The target is a PTS EIIB type-2 domain-containing protein from Lactobacillaceae: MSRKLHLLAVCGSGTVSSTMVAEKASDYINTLGFSVDAEESNPAQAIEKIASGNYDLVVYTSPIPGTFDVPVVNAVGLLTGIGEEEVYEKIRKALNGID

The starting design is an antibody Fv: VH: QVQLQQSGPRLVRPSQTLSLTCAISGDSVSSTLSVWSWIRQSPSRGLEWLGRTYYQESWKNEYAVSVKSRITVNPDTSRNQFTLQLNSVTPEDTALYYCARWNIEVPGPNLDYWGQGTLVTVSS VL: QSALTQPASVSGSPGQSITISCTGTSSKIVSISDVTWYQQHPDKAPKVLLYYVSKRASGVSSRFSGSKSGNTASLTISGLQAEDQADYHCSSRDYTSSVVFGGGTKLTVL

This is the structural model for those sequences.
Amino acid sequence: MSRKLHLLAVCGSGTVSSTMVAEKASDYINTLGFSVDAEESNPAQAIEKIASGNYDLVVYTSPIPGTFDVPVVNAVGLLTGIGEEEVYEKIRKALNGID
Amino acid sequence: QVQLQQSGPRLVRPSQTLSLTCAISGDSVSSTLSVWSWIRQSPSRGLEWLGRTYYQESWKNEYAVSVKSRITVNPDTSRNQFTLQLNSVTPEDTALYYCARWNIEVPGPNLDYWGQGTLVTVSS
Amino acid sequence: QSALTQPASVSGSPGQSITISCTGTSSKIVSISDVTWYQQHPDKAPKVLLYYVSKRASGVSSRFSGSKSGNTASLTISGLQAEDQADYHCSSRDYTSSVVFGGGTKLTVL
Repeated sequence: MSRKLHLLAVCGSGTVSSTMVAEKASDYINTLGFSVDAEESNPAQAIEKIASGNYDLVVYTSPIPGTFDVPVVNAVGLLTGIGEEEVYEKIRKALNGID
Repeated sequence: QVQLQQSGPRLVRPSQTLSLTCAISGDSVSSTLSVWSWIRQSPSRGLEWLGRTYYQESWKNEYAVSVKSRITVNPDTSRNQFTLQLNSVTPEDTALYYCARWNIEVPGPNLDYWGQGTLVTVSS
Repeated sequence: QSALTQPASVSGSPGQSITISCTGTSSKIVSISDVTWYQQHPDKAPKVLLYYVSKRASGVSSRFSGSKSGNTASLTISGLQAEDQADYHCSSRDYTSSVVFGGGTKLTVL
């Protein structure tokens, strides 16, 4: 692992789903050759964190309003367990070209 | 309470198609909260997931690589059931076959309700 | 062979604690962060004990607990009882969303 990626996992409501999404996304990103530093957020905090932070990827299960320079991936499939392959493919494409 | 009742023949000859049915009560095969799966169990290979069908805006089917060329899993909404068809069977397909439900409200493949099992023997 | 490895058998005496391991044979193929554990008594279908490594299914005794470390998930049964004698299976998903089961562990209560 030669590069550490900063990951932000954004989930709404009072559930603990951001931890699950962060872990599953990080496990997949590790198979792509990266190490991961994951941080969790709710949607209310996410806009501020994205604006002030240096994240390489944002994954979410609740929509975050706005447009962002950082790649943003809908990761609901990692939480529900259906459609995961599509989520992983979007993550792979979002990280394409990072070395 | 969800119950899964299996039916189908117990003896199938090599090269034929194995067909099983799983009838559902207490839930709907078209529920967007449920994923309907087939699993088999043999002494030599243990538990082996075969495939699933579920409804998310449209019907989806996903199959294990080991059987993908030979398997079909179909819902039947009018009878509230789903089926397994496994083509071109060999004696290595002899196993105890289960249908099961995966509740997507719980993380991971949480197979929470299982059918009673059907022992299918593939033999001449 | 399975992408998840379990010991073939374990044994313990009533009142003791035992642990059953479930190890991913390749971390590039299967994740152990989302492991489900099943209990299967003879001639019965499997029943969920734990999901997401450590969360207990409804009605499951707190004697059953789960953890993970490295590429290994573990099921621990404390206060072992005769009715715990059964087969135990771990399961996860590979990165193509296929479901994978471990080979199973036969627990004997002495």

The site has a helical face, carrying M20, E23, K24, D27, Y28 and T31, and a G81–I82–G83 loop leading into E84. At the start, VH gathers around I82, while VL meets the charged residues and rests a tyrosine against Y28 and Y88.

All structures and outcomes here are computed predictions, not assay results. Binder residues are marked VH or VL, target residues are unmarked, and numbering is sequential along each chain. Each trial modifies the working design, the best so far, which only an improvement replaces.

## Trial 1: VH V35M and VL Y52M

The predicted affinity of VH V35M/VL Y52M comes out behind the starting design's. VH M35 reaches T80 and I82, where valine only grazed I82. However, VL M52 loses the tyrosine's contact with M20 and hydrogen bond to E23, and the binder sits differently. Either substitution could be responsible.

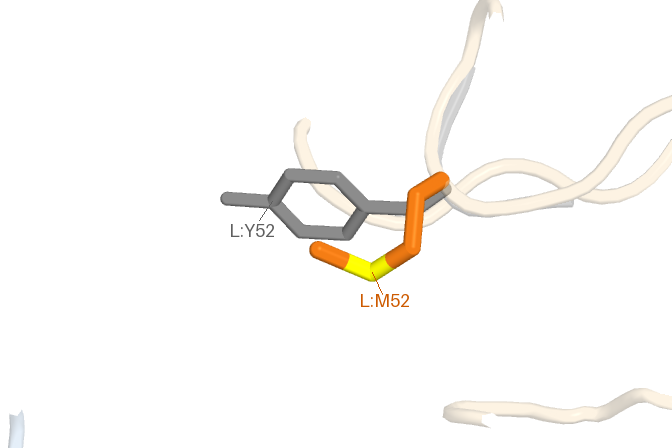
VL Y52M, with the old binder laid onto the new pose, old side chain gray and new orange; target residues, blue elsewhere, are too distant to draw. Here and below, any dashes link polar atoms that lie close in one sampled model; the text counts only contacts that most of the models share.

## Trial 2: VH N110Y and VL Y95F/T96S

Our model estimates that VH N110Y with VL Y95F/T96S greatly diminishes binding. No reliable pose emerges. Beforehand, VL Y95 lies against D27, Y28, T31 and Y88, while the other two positions make little contact. Its lost hydroxyl is one suspect, and added bulk in CDR-H3 another.

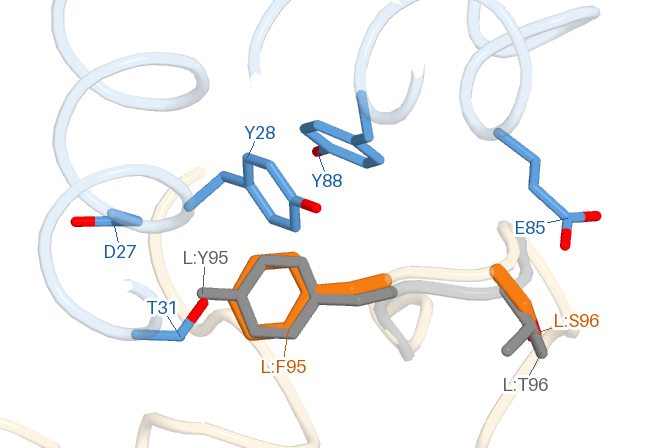
VL Y95F/T96S laid onto the earlier pose, with D27, Y28, T31, E85 and Y88.

## Trial 3: VH I104L and VL Y52L/R93L

With VH I104L and VL Y52L/R93L, the binder is expected to bind far less avidly. Its placement is uncertain, but leucine can supply neither the hydrogen bond from VL Y52 to E23 nor the salt bridge from VL R93 to E84. The VH substitution also reshapes a side chain touching I82.

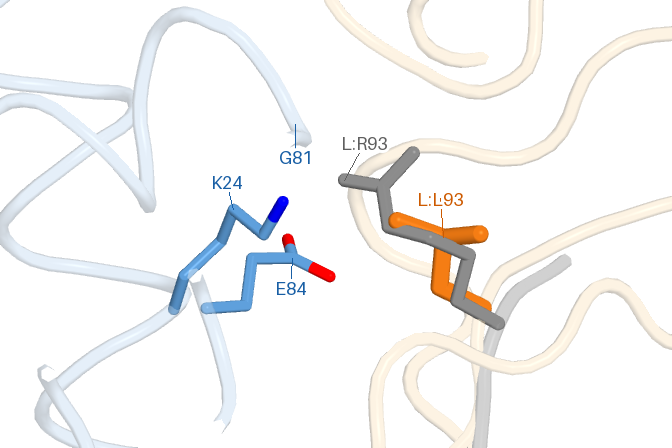
VL R93L laid onto the earlier pose, with K24, G81 and E84.

## Trial 4: VH P109G

The computed affinity of VH P109G falls far behind the working design's. The proline has no steady target contact here and the variant has no dependable pose, so contacts do not explain the loss. Glycine may leave CDR-H3 too flexible.

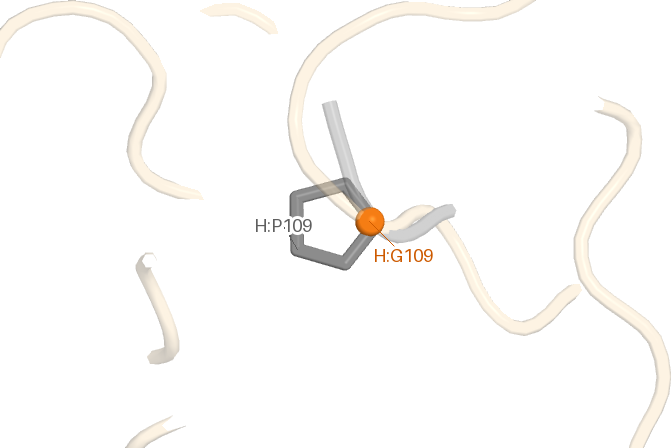
VH P109G laid onto the earlier pose, with no target residue near enough to draw.

## Trial 5: VL S33Y/T96N

Our model estimates that VL S33Y/T96N sharply weakens binding. VL S33 normally hydrogen-bonds to D27, whereas VL T96 only brushes E85. A tyrosine may not fit where serine did, though paired substitutions and an unresolved pose leave this open.

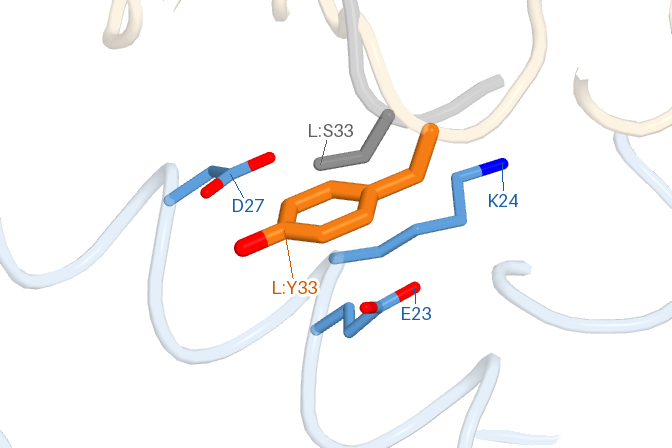
VL S33Y laid onto the earlier pose, with E23, K24 and D27.

## Trial 6: VL S31K/Y95L

With VL S31K/Y95L, the binder is predicted to hold the target much less avidly. It cannot be placed with confidence. Lysine replaces a compact hydrogen-bond partner of D27, and leucine removes the aromatic ring beside Y28 and Y88. Either loss could matter.

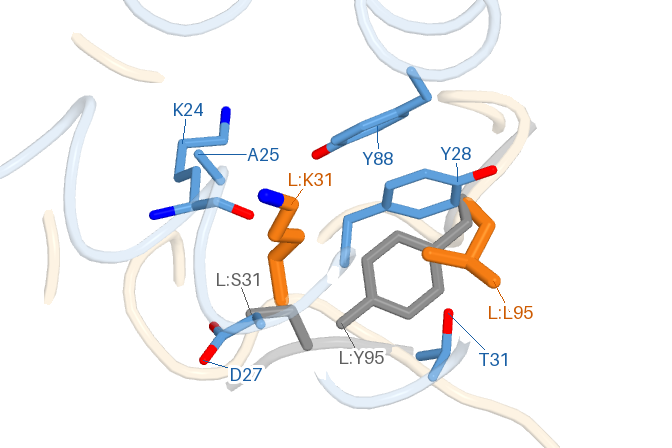
VL S31K/Y95L laid onto the earlier pose, with K24, D27, Y28, T31 and Y88.

## Trial 7: VH V35A and VL S97E

The predicted affinity of VH V35A/VL S97E comes out ahead, and both substitutions carry forward. Their own contacts explain little: VH A35 still only grazes I82, and VL E97 trades a hydrogen bond to E84 for a faint touch on E85.

The gain may lie nearby. VH R52 now touches I82 and hydrogen-bonds to the G81 backbone, while VH E62 bonds to the G83 backbone. Some packing against M20, D27 and T31 is lost.

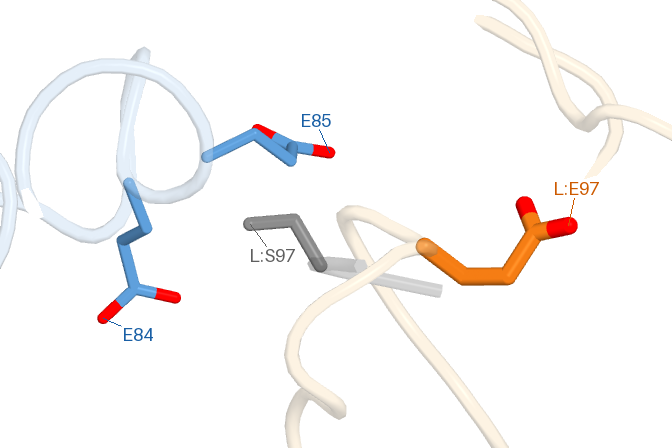
VL S97E, with E84 and E85.

## Trial 8: VL Y52L/R93S/S98W

Our model estimates that VL Y52L/R93S/S98W severely reduces binding. No trustworthy pose results. VL S98 has no steady contact to lose, but the other substitutions remove polar partners of E23 and E84, as in trial 3, which plausibly accounts for the drop.

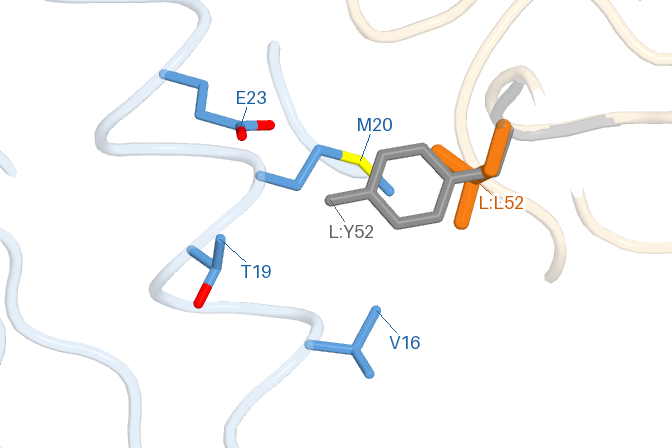
VL Y52L laid onto the earlier pose, with V16, T19, M20 and E23.

## Trial 9: VH I104T and VL Y52F/Y95A

With VH I104T and VL Y52F/Y95A, modelled binding is far weaker. The pose is uncertain, and each substitution has a possible cost. Threonine adds polarity beside I82, phenylalanine lacks the hydroxyl that bonds to E23, and alanine is too small to span Y28 and Y88.

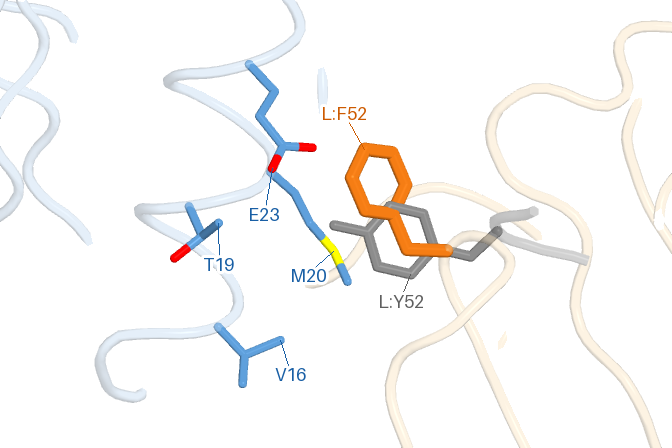
VL Y52F, with V16, T19, M20 and E23.

## Trial 10: VL S98W

The predicted affinity of VL S98W comes out about even, so the working design stands. Tryptophan reaches E85, where serine had no steady contact, and the pose shifts. VH I104 and VH V106 gain backbone hydrogen bonds with G81, while VH E62 and VH W102 lose their bonds to G83 and T80. These changes may cancel. The result also points to the other two substitutions as the trouble in trial 8.

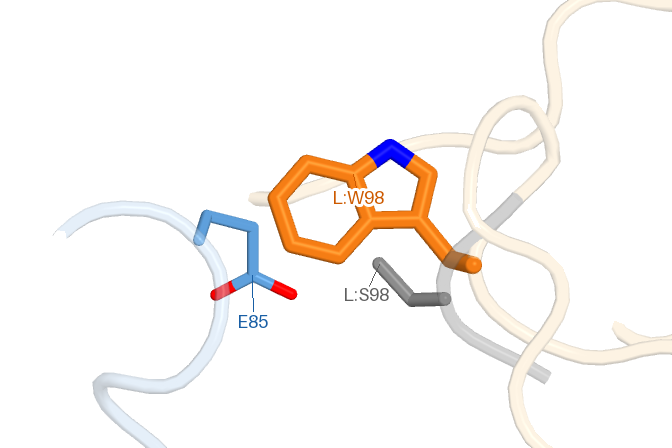
VL S98W beside E85, with the old binder laid onto the new pose.

## Trial 11: VH A35F and VL D34Q

Our model estimates that VH A35F/VL D34Q greatly diminishes binding. Neutral VL Q34 gives up the salt bridge to K24. VH F35 gains contact with T80 and I82, but the pose shifts and the bonds from VH R52 and VH E62 to the loop backbone disappear. As in trial 1, bulk at VH 35 accompanies a displaced binder, though neither trial isolates it.

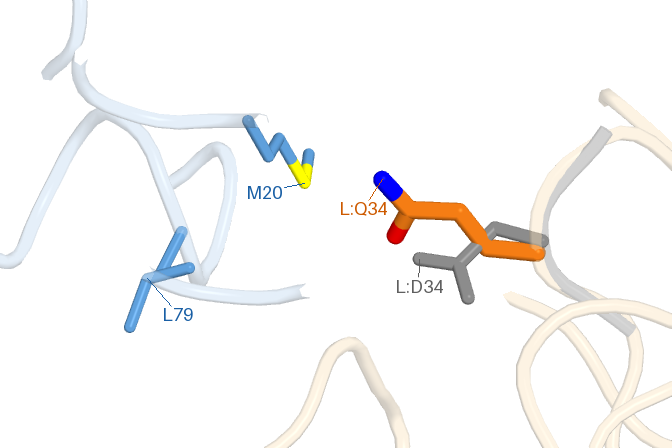
VL D34Q beside M20 and L79, with the old binder laid onto the new pose.

## Trial 12: VH I104V

With VH I104V, the binder is expected to bind more avidly, and this becomes the working design. Valine keeps the contacts with T80 and I82 despite being a carbon smaller. Elsewhere, VL S31 regains its packing against D27 and VL Y95 against T31, so the smaller residue may let VL settle closer.

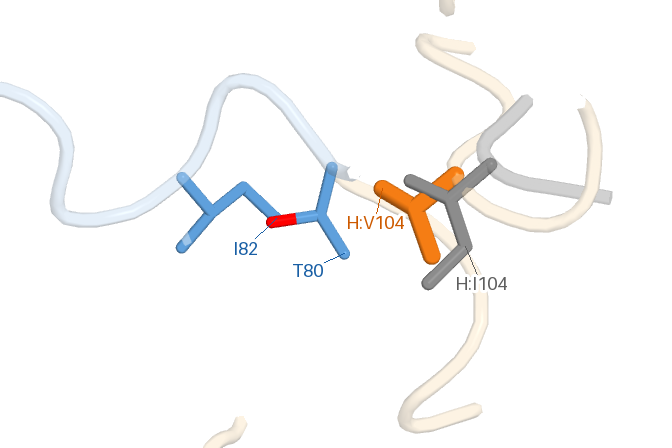
VH I104V, with T80 and I82.

## Trial 13: VL S31R

The computed affinity of VL S31R comes out far behind. Arginine replaces serine's hydrogen bond to D27 with a salt bridge and leans on K24. Meanwhile, VL S33 loses its bond to D27 and VL D34 its packing against K24. The long side chain appears to disturb its neighbours by more than the new charge pair repays.

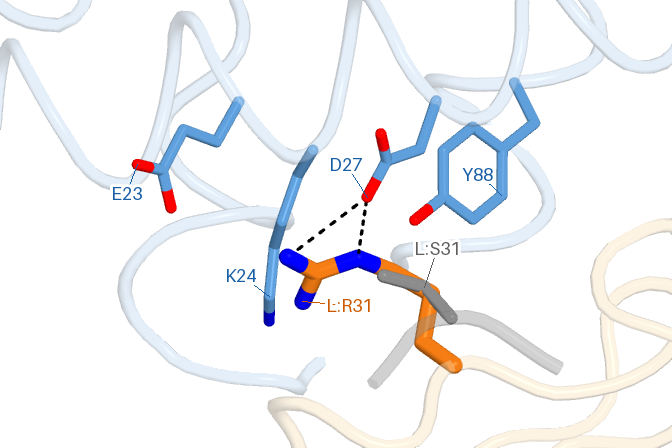
VL S31R, with E23, K24, D27 and Y88.

## Trial 14: VL T96I

Our model estimates that VL T96I diminishes binding. Both side chains only skim E85, and VH Q56 gains contact with I82, so the contacts offer no clear cause. A hydrophobic residue may be poorly suited to this acidic edge.

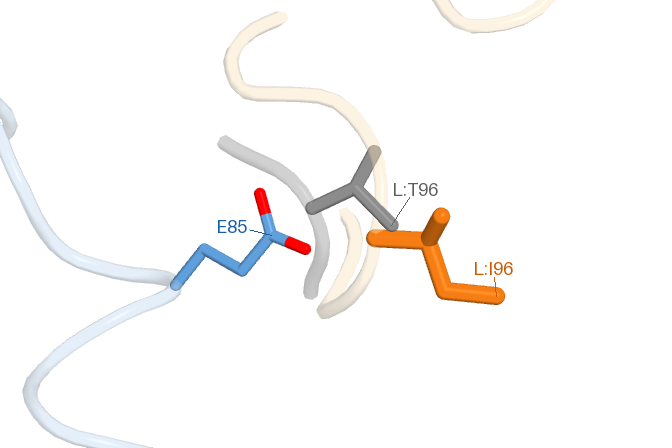
VL T96I, with E85.

## Trial 15: VH R52I and VL Y52R

With VH R52I/VL Y52R, the binder is predicted to bind far less avidly. No convincing pose is found. Isoleucine cannot reproduce the arginine side chain's hydrogen bonding at G81. In VL, arginine could complement E23 in charge, but may be a poor substitute for a ring lying across V16 and M20.

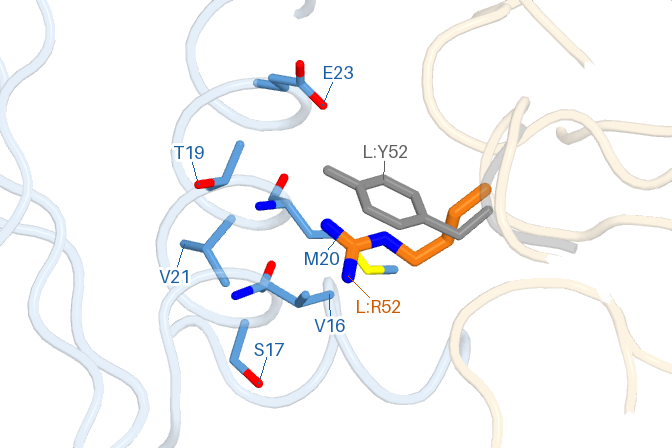
VL Y52R laid onto the earlier pose, with V16, T19, M20 and E23.

## Trial 16: VL R93P

The predicted affinity of VL R93P trails the working design's by a wide margin. Proline touches E84 but loses the salt bridge, and removing the positive charge near K24 evidently does not compensate. VL D34 also ends up near the like-charged E84. Arginine may help balance these acids, and proline may additionally strain CDR-L3.

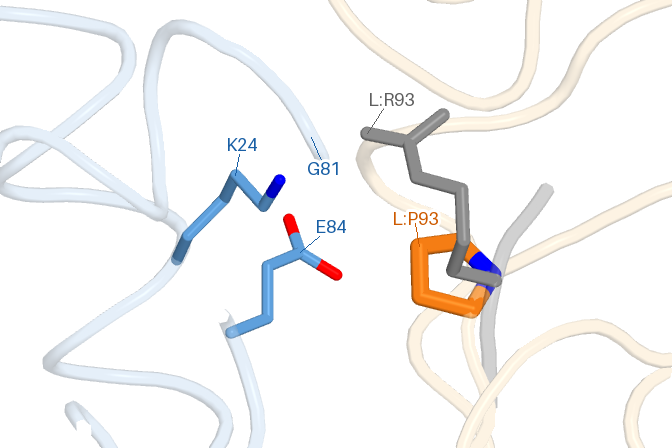
VL R93P, with K24, G81 and E84.

## Trial 17: VH V104I/P109Y and VL E97S

Our model estimates that VH V104I/P109Y with VL E97S boosts binding, and all three are kept. VH I104 retains the contacts with T80 and I82. VH Y109 makes no steady contact, although the proline had come to rest against L79 and T80, and VH P107 moves from V16 to M20.

VL E97 had been bonding to the backbone of G83 and E84, and serine bonds to that of E84 and E85 instead. Removing a negative charge beside these glutamates may help, but no substitution can be credited alone.

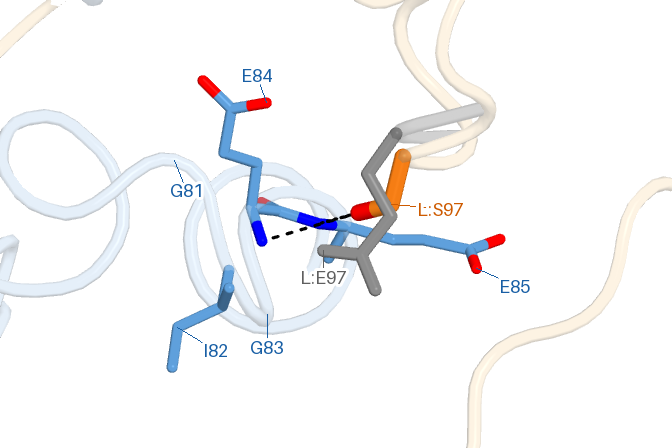
VL E97S, with G81, I82, G83, E84 and E85.

## What the target wants

The best design overall comes from trial 17: VH: QVQLQQSGPRLVRPSQTLSLTCAISGDSVSSTLSAWSWIRQSPSRGLEWLGRTYYQESWKNEYAVSVKSRITVNPDTSRNQFTLQLNSVTPEDTALYYCARWNIEVPGYNLDYWGQGTLVTVSS VL: QSALTQPASVSGSPGQSITISCTGTSSKIVSISDVTWYQQHPDKAPKVLLYYVSKRASGVSSRFSGSKSGNTASLTISGLQAEDQADYHCSSRDYTSSVVFGGGTKLTVL

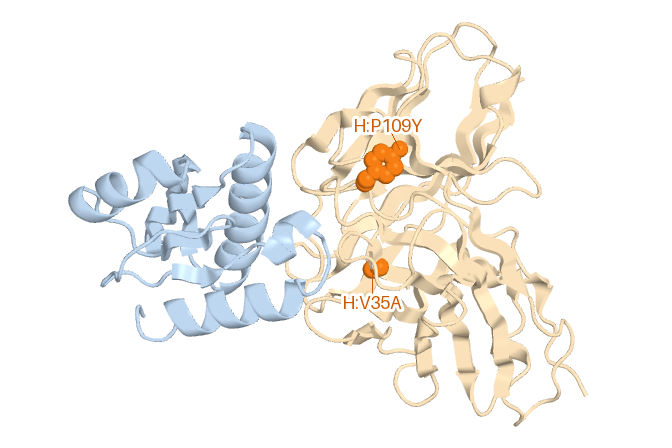
The final complex, target pale blue and binder pale orange, with side chains that differ from the start as orange spheres.

Its predicted binding is far better than the starting design's, and its modelled interface is confident. Because VH I104 and VL S97 are starting residues, the net change is just VH V35A/P109Y.

At the target loop, the predictions favor surrounding I82 with VH Y54, VH Q56 and a branched hydrophobic residue, isoleucine or valine, at VH 104. VH W102, VH R52 and VH E62 supply hydrogen bonds to the backbone of T80, G81 and G83. The best combination has alanine at VH 35 and tyrosine at VH 109, though neither is tested alone.

Along the helices, they favor tyrosines at VL 52 for V16, M20 and E23, and at VL 95 for Y28, T31 and Y88. Small hydroxyl side chains suit VL 31 and VL 33 beside D27, and VL 97 beside E84. VL D34, VL K68 and VL R93 provide opposite charges for K24, E23 and E84.

Single substitutions argue against glycine at VH 109, arginine at VL 31, proline at VL 93 and isoleucine at VL 96. Combined ones suggest, less directly, avoiding bulk at VH 35 or VL 33 and leaving both VL tyrosines in place.